The target was a bacterial core-binding (CB) domain-containing protein.

Target sequence: MESGNATIEPKPQKLLDRVRSAIRLRHYSPRTEEAYVGWIRRFVFFHHKRHPTEMGDAEVRQFLSDLAEKQSVSASTQNQALNALVFLYREVLQLPLGKMEPFVRAKRPKNLPLC

Starting antibody Fv, numbered sequentially along each chain: VH: QVQLQQSDAELVKPGASVKISCKASGYTFTDYIMHWVKQKPEQGLEWIGYINPSTGYTKYNEKFKGKATLTADKSSSTAYMQLNSLTSEDSAVYFCKMGSHLYWGQGTTLTVSS VL: DIVMTQSQKFMSTSLGNRVSVTCKASQNVDYTLAWFQQKPGQSPKTLIYSASIRRSGVPDRFTGSGSGTDFTLTINNVQSEDLAEYFCQQHFQLPGTFGGGTKLEIK

Computed backbone of the complex, before any changes:
Amino acid sequence: MESGNATIEPKPQKLLDRVRSAIRLRHYSPRTEEAYVGWIRRFVFFHHKRHPTEMGDAEVRQFLSDLAEKQSVSASTQNQALNALVFLYREVLQLPLGKMEPFVRAKRPKNLPLC
Amino acid sequence: QVQLQQSDAELVKPGASVKISCKASGYTFTDYIMHWVKQKPEQGLEWIGYINPSTGYTKYNEKFKGKATLTADKSSSTAYMQLNSLTSEDSAVYFCKMGSHLYWGQGTTLTVSS
Amino acid sequence: DIVMTQSQKFMSTSLGNRVSVTCKASQNVDYTLAWFQQKPGQSPKTLIYSASIRRSGVPDRFTGSGSGTDFTLTINNVQSEDLAEYFCQQHFQLPGTFGGGTKLEIK
Repeated sequence: MESGNATIEPKPQKLLDRVRSAIRLRHYSPRTEEAYVGWIRRFVFFHHKRHPTEMGDAEVRQFLSDLAEKQSVSASTQNQALNALVFLYREVLQLPLGKMEPFVRAKRPKNLPLC
Repeated sequence: QVQLQQSDAELVKPGASVKISCKASGYTFTDYIMHWVKQKPEQGLEWIGYINPSTGYTKYNEKFKGKATLTADKSSSTAYMQLNSLTSEDSAVYFCKMGSHLYWGQGTTLTVSS
Repeated sequence: DIVMTQSQKFMSTSLGNRVSVTCKASQNVDYTLAWFQQKPGQSPKTLIYSASIRRSGVPDRFTGSGSGTDFTLTINNVQSEDLAEYFCQQHFQLPGTFGGGTKLEIK
């Protein structure tokens, strides 16, 4: 049946409204808006609907690593997710993320330059 | 197992400064923002500001800009709050708090007495 | 700043009863609301976060409900150890503001 204590199904609706407003204020495309909102929703659901204001560097790293390891997304897809979350934390929440290492990076189909 | 151990109570004179410490253990210090909160019986609880220990980035409640300075030492896993130009209005219990709600320190009582 | 209002500063009840502590936000804060318990001489302890999620180790007689602007902490089957002050905090936006607190007394 159900996960222990019955819970309300919370929606971060006001947060998502703020995200859309911040994107539109900066004249980003509708495609970018939907991509960022989509990534933010996935991030929230990945962490059992914890609100992004409760989360930070560790939770972002965990989500990005899961994308690479379990979802097998491309490097460009993982970078798109990162960009959405960096935008959220810097521009909307005013809780800028720190250095995002270490996290498991998605593999590139081509050779990676070694630095 | 997570523990936030704050420094001992302080009794100081008006005009002085104090530096309250909050030593973290049981978790990765740089993974979580550290908040500071003031508690007075009549004014309740007030958020002072935060520090991201990984970057040193701080954000302050406008009410406490110029009063409080937040720092962190990664090597000792310790966050600090310095309070300057103390007055009797600064007499309170001060807490560090890990993240938005995760763990609270035990509190440090500051008494500013003439 | 978002104002958090706990309209009842004191509540009195008897053992075994149900009490509800309310918290109202001056604007929508989604579910970014935590409830803390503070017993005399102690630091606050987190009971509920995300409006309704009980912290590990907190008895199930404590429940949180609400979202947006209206939030409730319900204590069922009140016990003597529940004598404390209860307060809410929103962390939707900075500054993360607190309610004024509700002191629960047991007759």

All structures and changes in binding described here came from computation, not from experiment.

## Heavy-chain L102F

The first mutation enlarged L102, a CDR-H3 residue with no consistent target contact. The variant was predicted to bind much worse, and no reliable binding mode emerged. The aromatic ring may have disturbed the antibody's own packing.

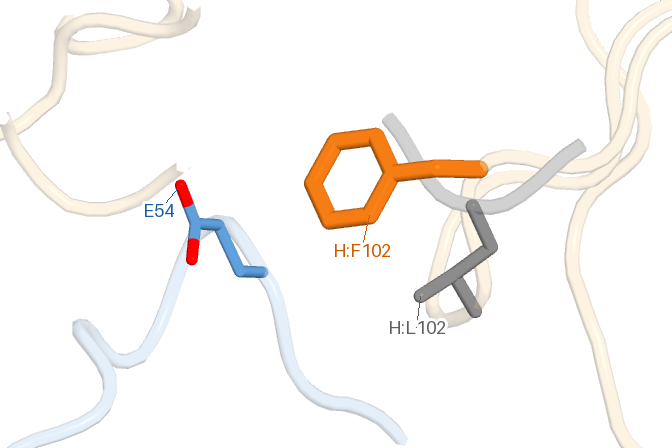
Heavy-chain L102F near target E54, with the old side chain gray, the new one orange and target residues blue. Each close-up shows one of several predicted models, with close polar atoms joined by dashes; only those that persist from model to model count as bonds in the text.

## Light-chain I53K

In CDR-L2, I53 likewise lacked a lasting contact. Replacing it with lysine was predicted to boost binding, and this variant became the parent. The lysine hydrogen-bonded to the backbone of target H48, suggesting that its long, amine-tipped side chain reached a carbonyl that isoleucine could not use.

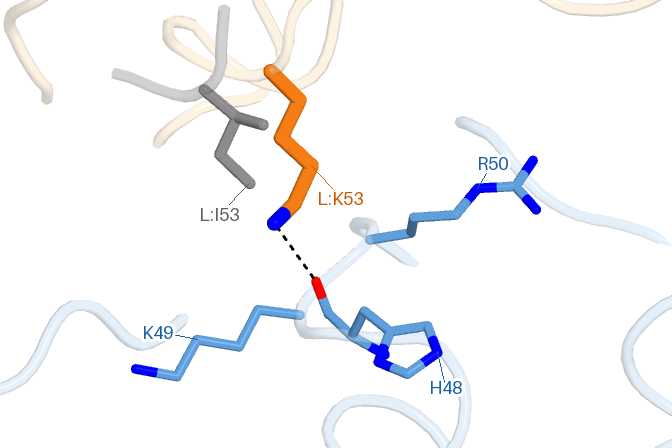
Light-chain I53K with target H48, K49 and R50.

## Light-chain T32S

T32 of CDR-L1 rested against target H51, and serine removed its methyl group. The predicted effect was strongly negative. The complex could not be modelled with confidence, but the methyl may have been needed to fill the space beside the histidine.

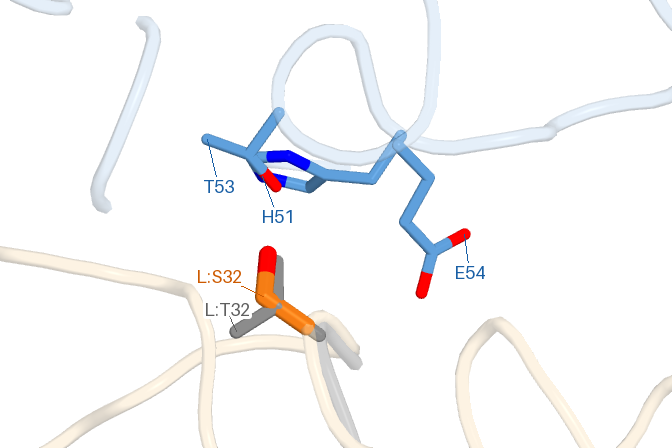
Light-chain T32S, overlaid on the parent's pose, with target H51, T53 and E54.

## Light-chain N28W and Y31V

Two CDR-L1 residues changed together. N28 had touched target K14, while Y31 had lain against target K11, P12, K49 and H51 and hydrogen-bonded to the K49 backbone. The pair was predicted to diminish binding sharply, leaving the pose uncertain. Valine's lack of a ring and hydroxyl was a plausible cause, although the bulky tryptophan could also have been responsible.

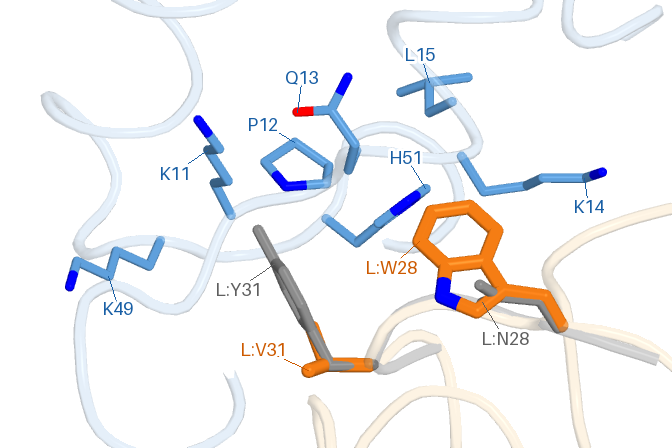
Light-chain N28W and Y31V, overlaid on the parent's pose, with target P12, K14, K49 and H51.

## Heavy-chain H101N and light-chain G96A

Heavy-chain H101 in CDR-H3, which leaned on target E54, became asparagine, and light-chain G96 in CDR-L3, which had no regular target contact, became alanine. This variant was predicted to bind far worse. The asparagine only grazed E54, and the alanine gained no contact. Reduced packing or a stiffer CDR-L3 could have contributed, but the two effects were not separated.

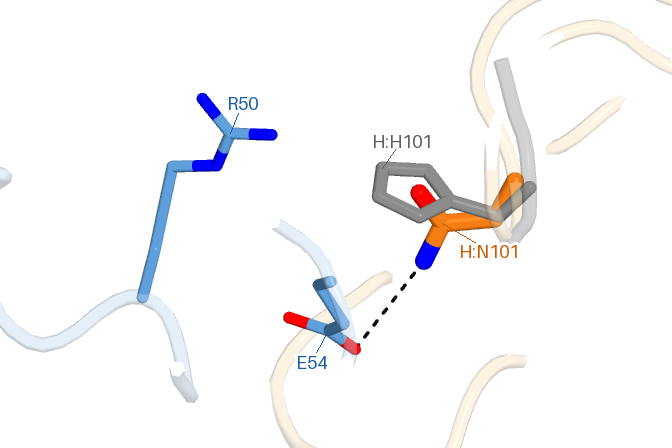
Heavy-chain H101N with target R50 and E54.

## Heavy-chain N52W

N52 of CDR-H2 formed a hydrogen bond to the backbone of target P96. With tryptophan in its place, binding was predicted to be much worse. No dependable pose was found; the large indole probably fitted poorly where a small amide had met the target loop.

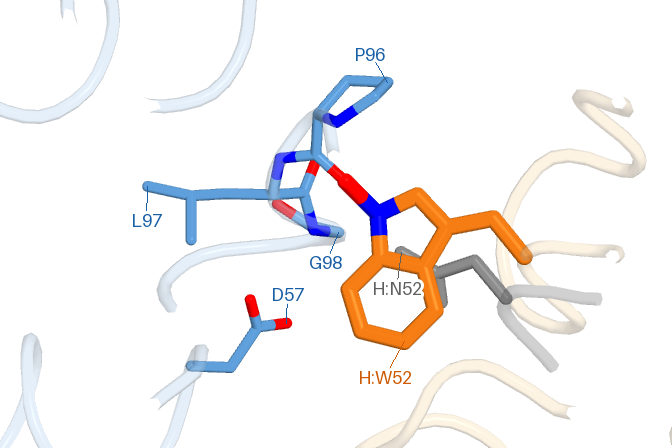
Heavy-chain N52W with target D57, P96, L97 and G98.

## Light-chain T32H

The threonine beside target H51 was next exchanged for histidine. The predicted effect was large and negative, with no trustworthy model of the complex. Together with the serine result, this suggested a closely fitted site that suited threonine's size and branched shape.

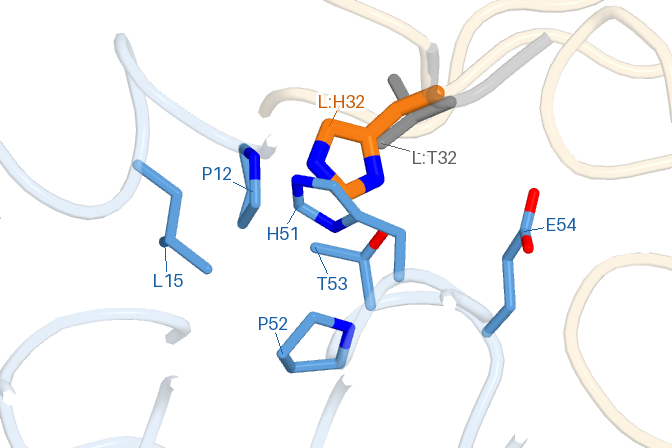
Light-chain T32H, overlaid on the parent's pose, with target L15, H51, T53 and E54.

## Heavy-chain H101N and light-chain H91N

Heavy-chain H101N was now paired with a mutation at light-chain H91 in CDR-L3. Both histidines had contacted target E54, and H91 also touched target T53 and hydrogen-bonded to it through its own backbone. The combination was predicted to bind better, and both mutations were carried forward.

Each asparagine made only marginal contact. Elsewhere, heavy-chain D31 gained a backbone-to-backbone hydrogen bond with target D57, and heavy-chain Y32 met target G56 and hydrogen-bonded to E59. Light-chain D30 and F92 lost contact with target H51. The smaller side chains may have let the target settle toward CDR-H1, though neither mutation could be credited alone.

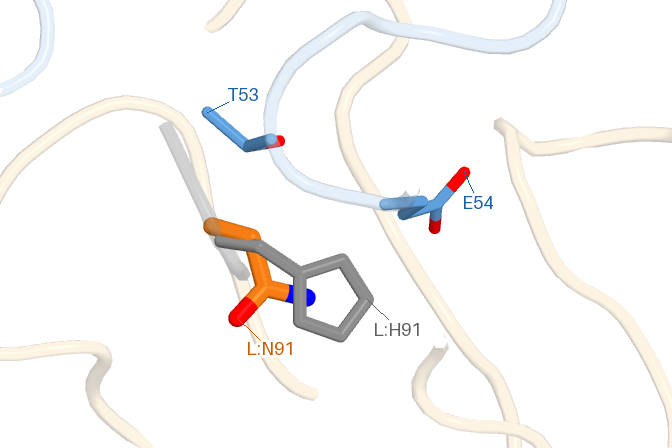
Light-chain H91N with target T53 and E54.

## Light-chain K53V

The lysine bonded to the backbone of target H48 was changed to valine. This was predicted to diminish binding greatly. Valine made no persistent contact, and the new heavy-chain D31 and Y32 interactions disappeared as well. Like the original isoleucine, it lacked a side-chain donor, so the lysine's bond may have helped to orient the whole interface.

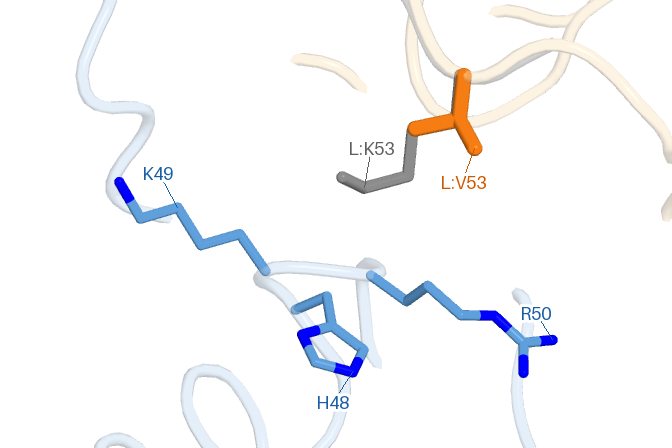
Light-chain K53V with target H48, K49 and R50.

## Light-chain F92R

F92 of CDR-L3 sat against target K14, L15 and R18, with its backbone hydrogen-bonded to R18. The arginine variant was predicted to bind far worse and could not be placed reliably. It probably sacrificed hydrophobic packing on this helix while bringing positive charge close to two basic residues.

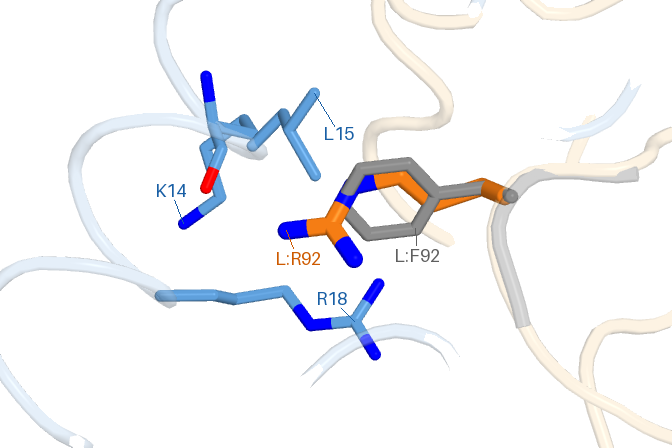
Light-chain F92R, overlaid on the parent's pose, with target K14, L15 and R18.

## Light-chain S50V

In CDR-L2, S50 hydrogen-bonded to target E54 and to the backbone of target H51. Valine at this position had a strongly negative predicted effect. The pose was unresolved, but a branched, nonpolar group may have crowded this polar site while offering no hydroxyl.

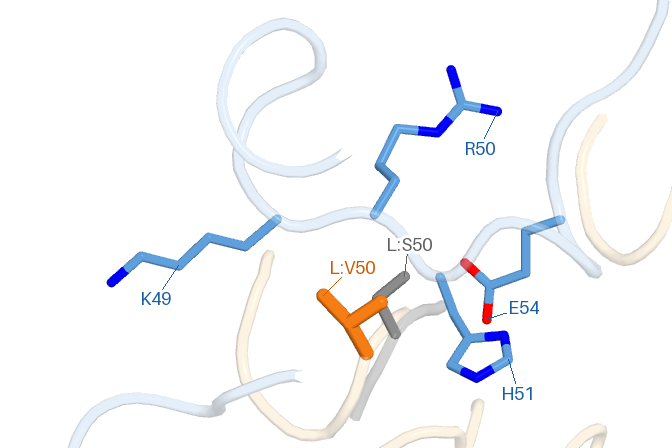
Light-chain S50V with target R50, H51 and E54.

## Heavy-chain D31E

D31 of CDR-H1 formed a salt bridge with target R61, touched A58 and shared a backbone hydrogen bond with the similarly charged D57. Lengthening it to glutamate was predicted to diminish binding substantially. The glutamate scarcely reached R61, and neighbouring heavy-chain Y32 lost its contacts with target G56 and E59. The geometry of the acid therefore appeared to matter, beyond its charge.

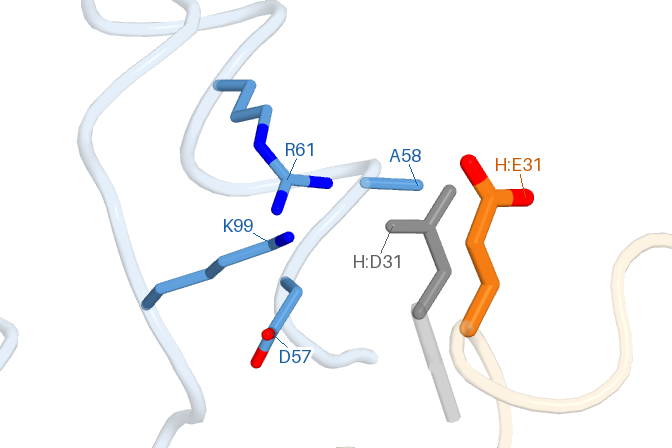
Heavy-chain D31E with target D57, A58 and R61.

## Heavy-chain G99Q

G99 of CDR-H3, which only brushed target T53 and E54, was replaced with glutamine. The variant was predicted to bind far better and became the parent. Glutamine lay along E54 and hydrogen-bonded to the backbone of target T53 and M55. It apparently filled vacant space and satisfied main-chain groups there, outweighing the loss of light-chain S50's hydrogen bonds to target H51 and E54.

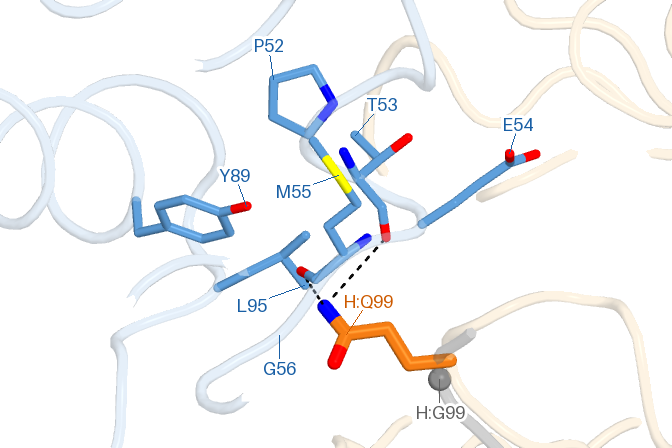
Heavy-chain G99Q with target T53, E54 and M55.

## Heavy-chain S100R

The adjacent S100 made slight contact with target R50 and E54. Arginine here left predicted binding essentially unchanged, so serine was retained. The arginine formed a salt bridge with target E59 and a hydrogen bond from its backbone to R50, but also brought its charge near that of R50. Attraction and repulsion may have roughly cancelled.

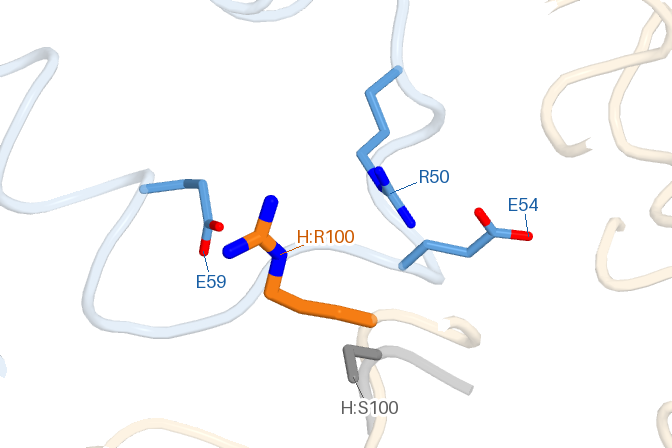
Heavy-chain S100R with target R50, E54 and E59.

## Heavy-chain K59Y and S100W

K59 of CDR-H2, which touched and hydrogen-bonded to target Q94, became tyrosine, while the lightly engaged S100 became tryptophan. Together they were predicted to bind much worse. Tyrosine preserved the Q94 interactions, but tryptophan found no stable partner. Heavy-chain D31 lost target D57, while light-chain D30 and S50 regained bonds to target H51 and E54, respectively. This suggested a shift toward the earlier arrangement, which either mutation could have caused.

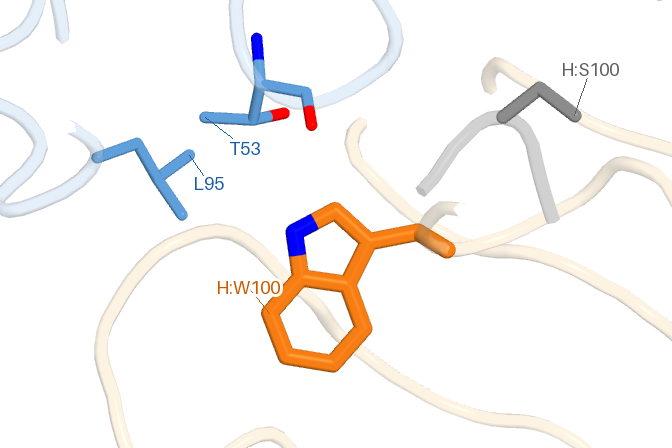
Heavy-chain S100W with target T53 and L95, the parent overlaid on the variant's pose.

## Heavy-chain Y32H and light-chain Y49N

Heavy-chain Y32 lay against target G56, A58 and E59 and hydrogen-bonded to E59, whereas light-chain Y49, a framework residue, hardly met target E54. Mutating them to histidine and asparagine, respectively, had a markedly negative predicted effect. The asparagine contacted E54 and light-chain S50 bonded to it again, but the histidine merely skimmed A58 and heavy-chain D31 lost target D57. A loosened CDR-H1 was a plausible explanation, although the mutations were not tested separately.

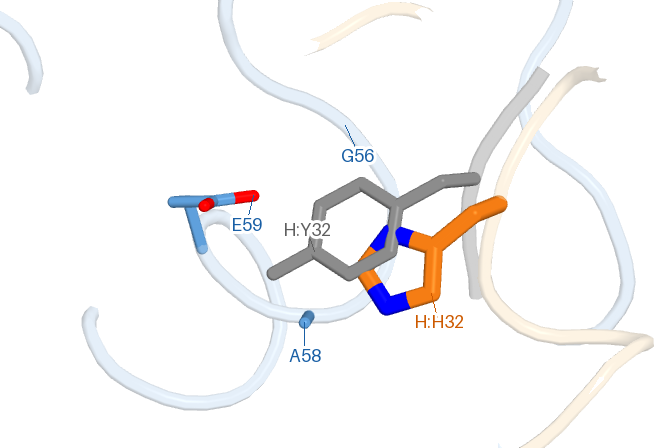
Heavy-chain Y32H with target G56, A58 and E59.

## The final design and the target's preferences

The best design combined heavy-chain G99Q and H101N with light-chain I53K and H91N. It had a confidently modelled interface and was predicted to bind far better than the starting antibody.

Final sequence: VH: QVQLQQSDAELVKPGASVKISCKASGYTFTDYIMHWVKQKPEQGLEWIGYINPSTGYTKYNEKFKGKATLTADKSSSTAYMQLNSLTSEDSAVYFCKMQSNLYWGQGTTLTVSS VL: DIVMTQSQKFMSTSLGNRVSVTCKASQNVDYTLAWFQQKPGQSPKTLIYSASKRRSGVPDRFTGSGSGTDFTLTINNVQSEDLAEYFCQQNFQLPGTFGGGTKLEIK

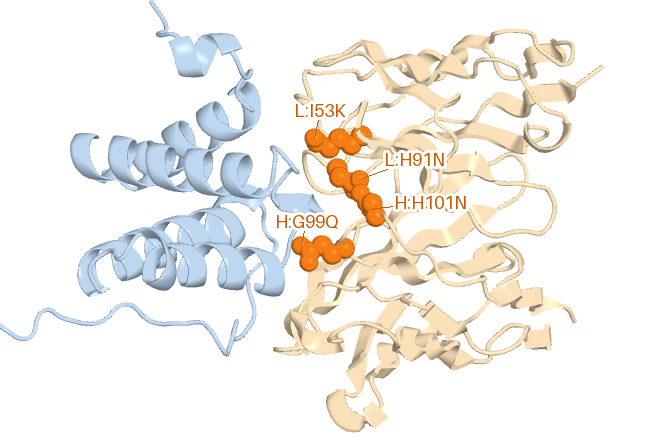
The final complex, with the target pale blue, the antibody pale orange and side chains that differ from the start as orange spheres.

The predictions favored polar side chains that reached the target's backbone: heavy-chain Q99 at T53 and M55, light-chain K53 at H48, and heavy-chain N52 at P96. Asparagines at heavy-chain 101 and light-chain 91 were favored as a pair beside target T53 and E54.

They also favored keeping a short acid at heavy-chain 31 for target R61, an aromatic ring at light-chain 92 for K14, L15 and R18, threonine at light-chain 32 against H51, and a small polar residue at light-chain 50. Tyrosines at heavy-chain 32 and light-chain 31 appeared worth preserving, though each was changed only alongside another mutation. Light-chain D30 at the target's Q13–L15 backbone and heavy-chain I33 and Y50 against L95 completed the main contacts but went untested.

The changes to avoid, according to the predictions, were added aromatic bulk at heavy-chain 52 or 102, valine in place of the polar CDR-L2 residues, and positive charge facing target K14 and R18. Even a one-carbon change could greatly diminish predicted binding where the fit seemed close.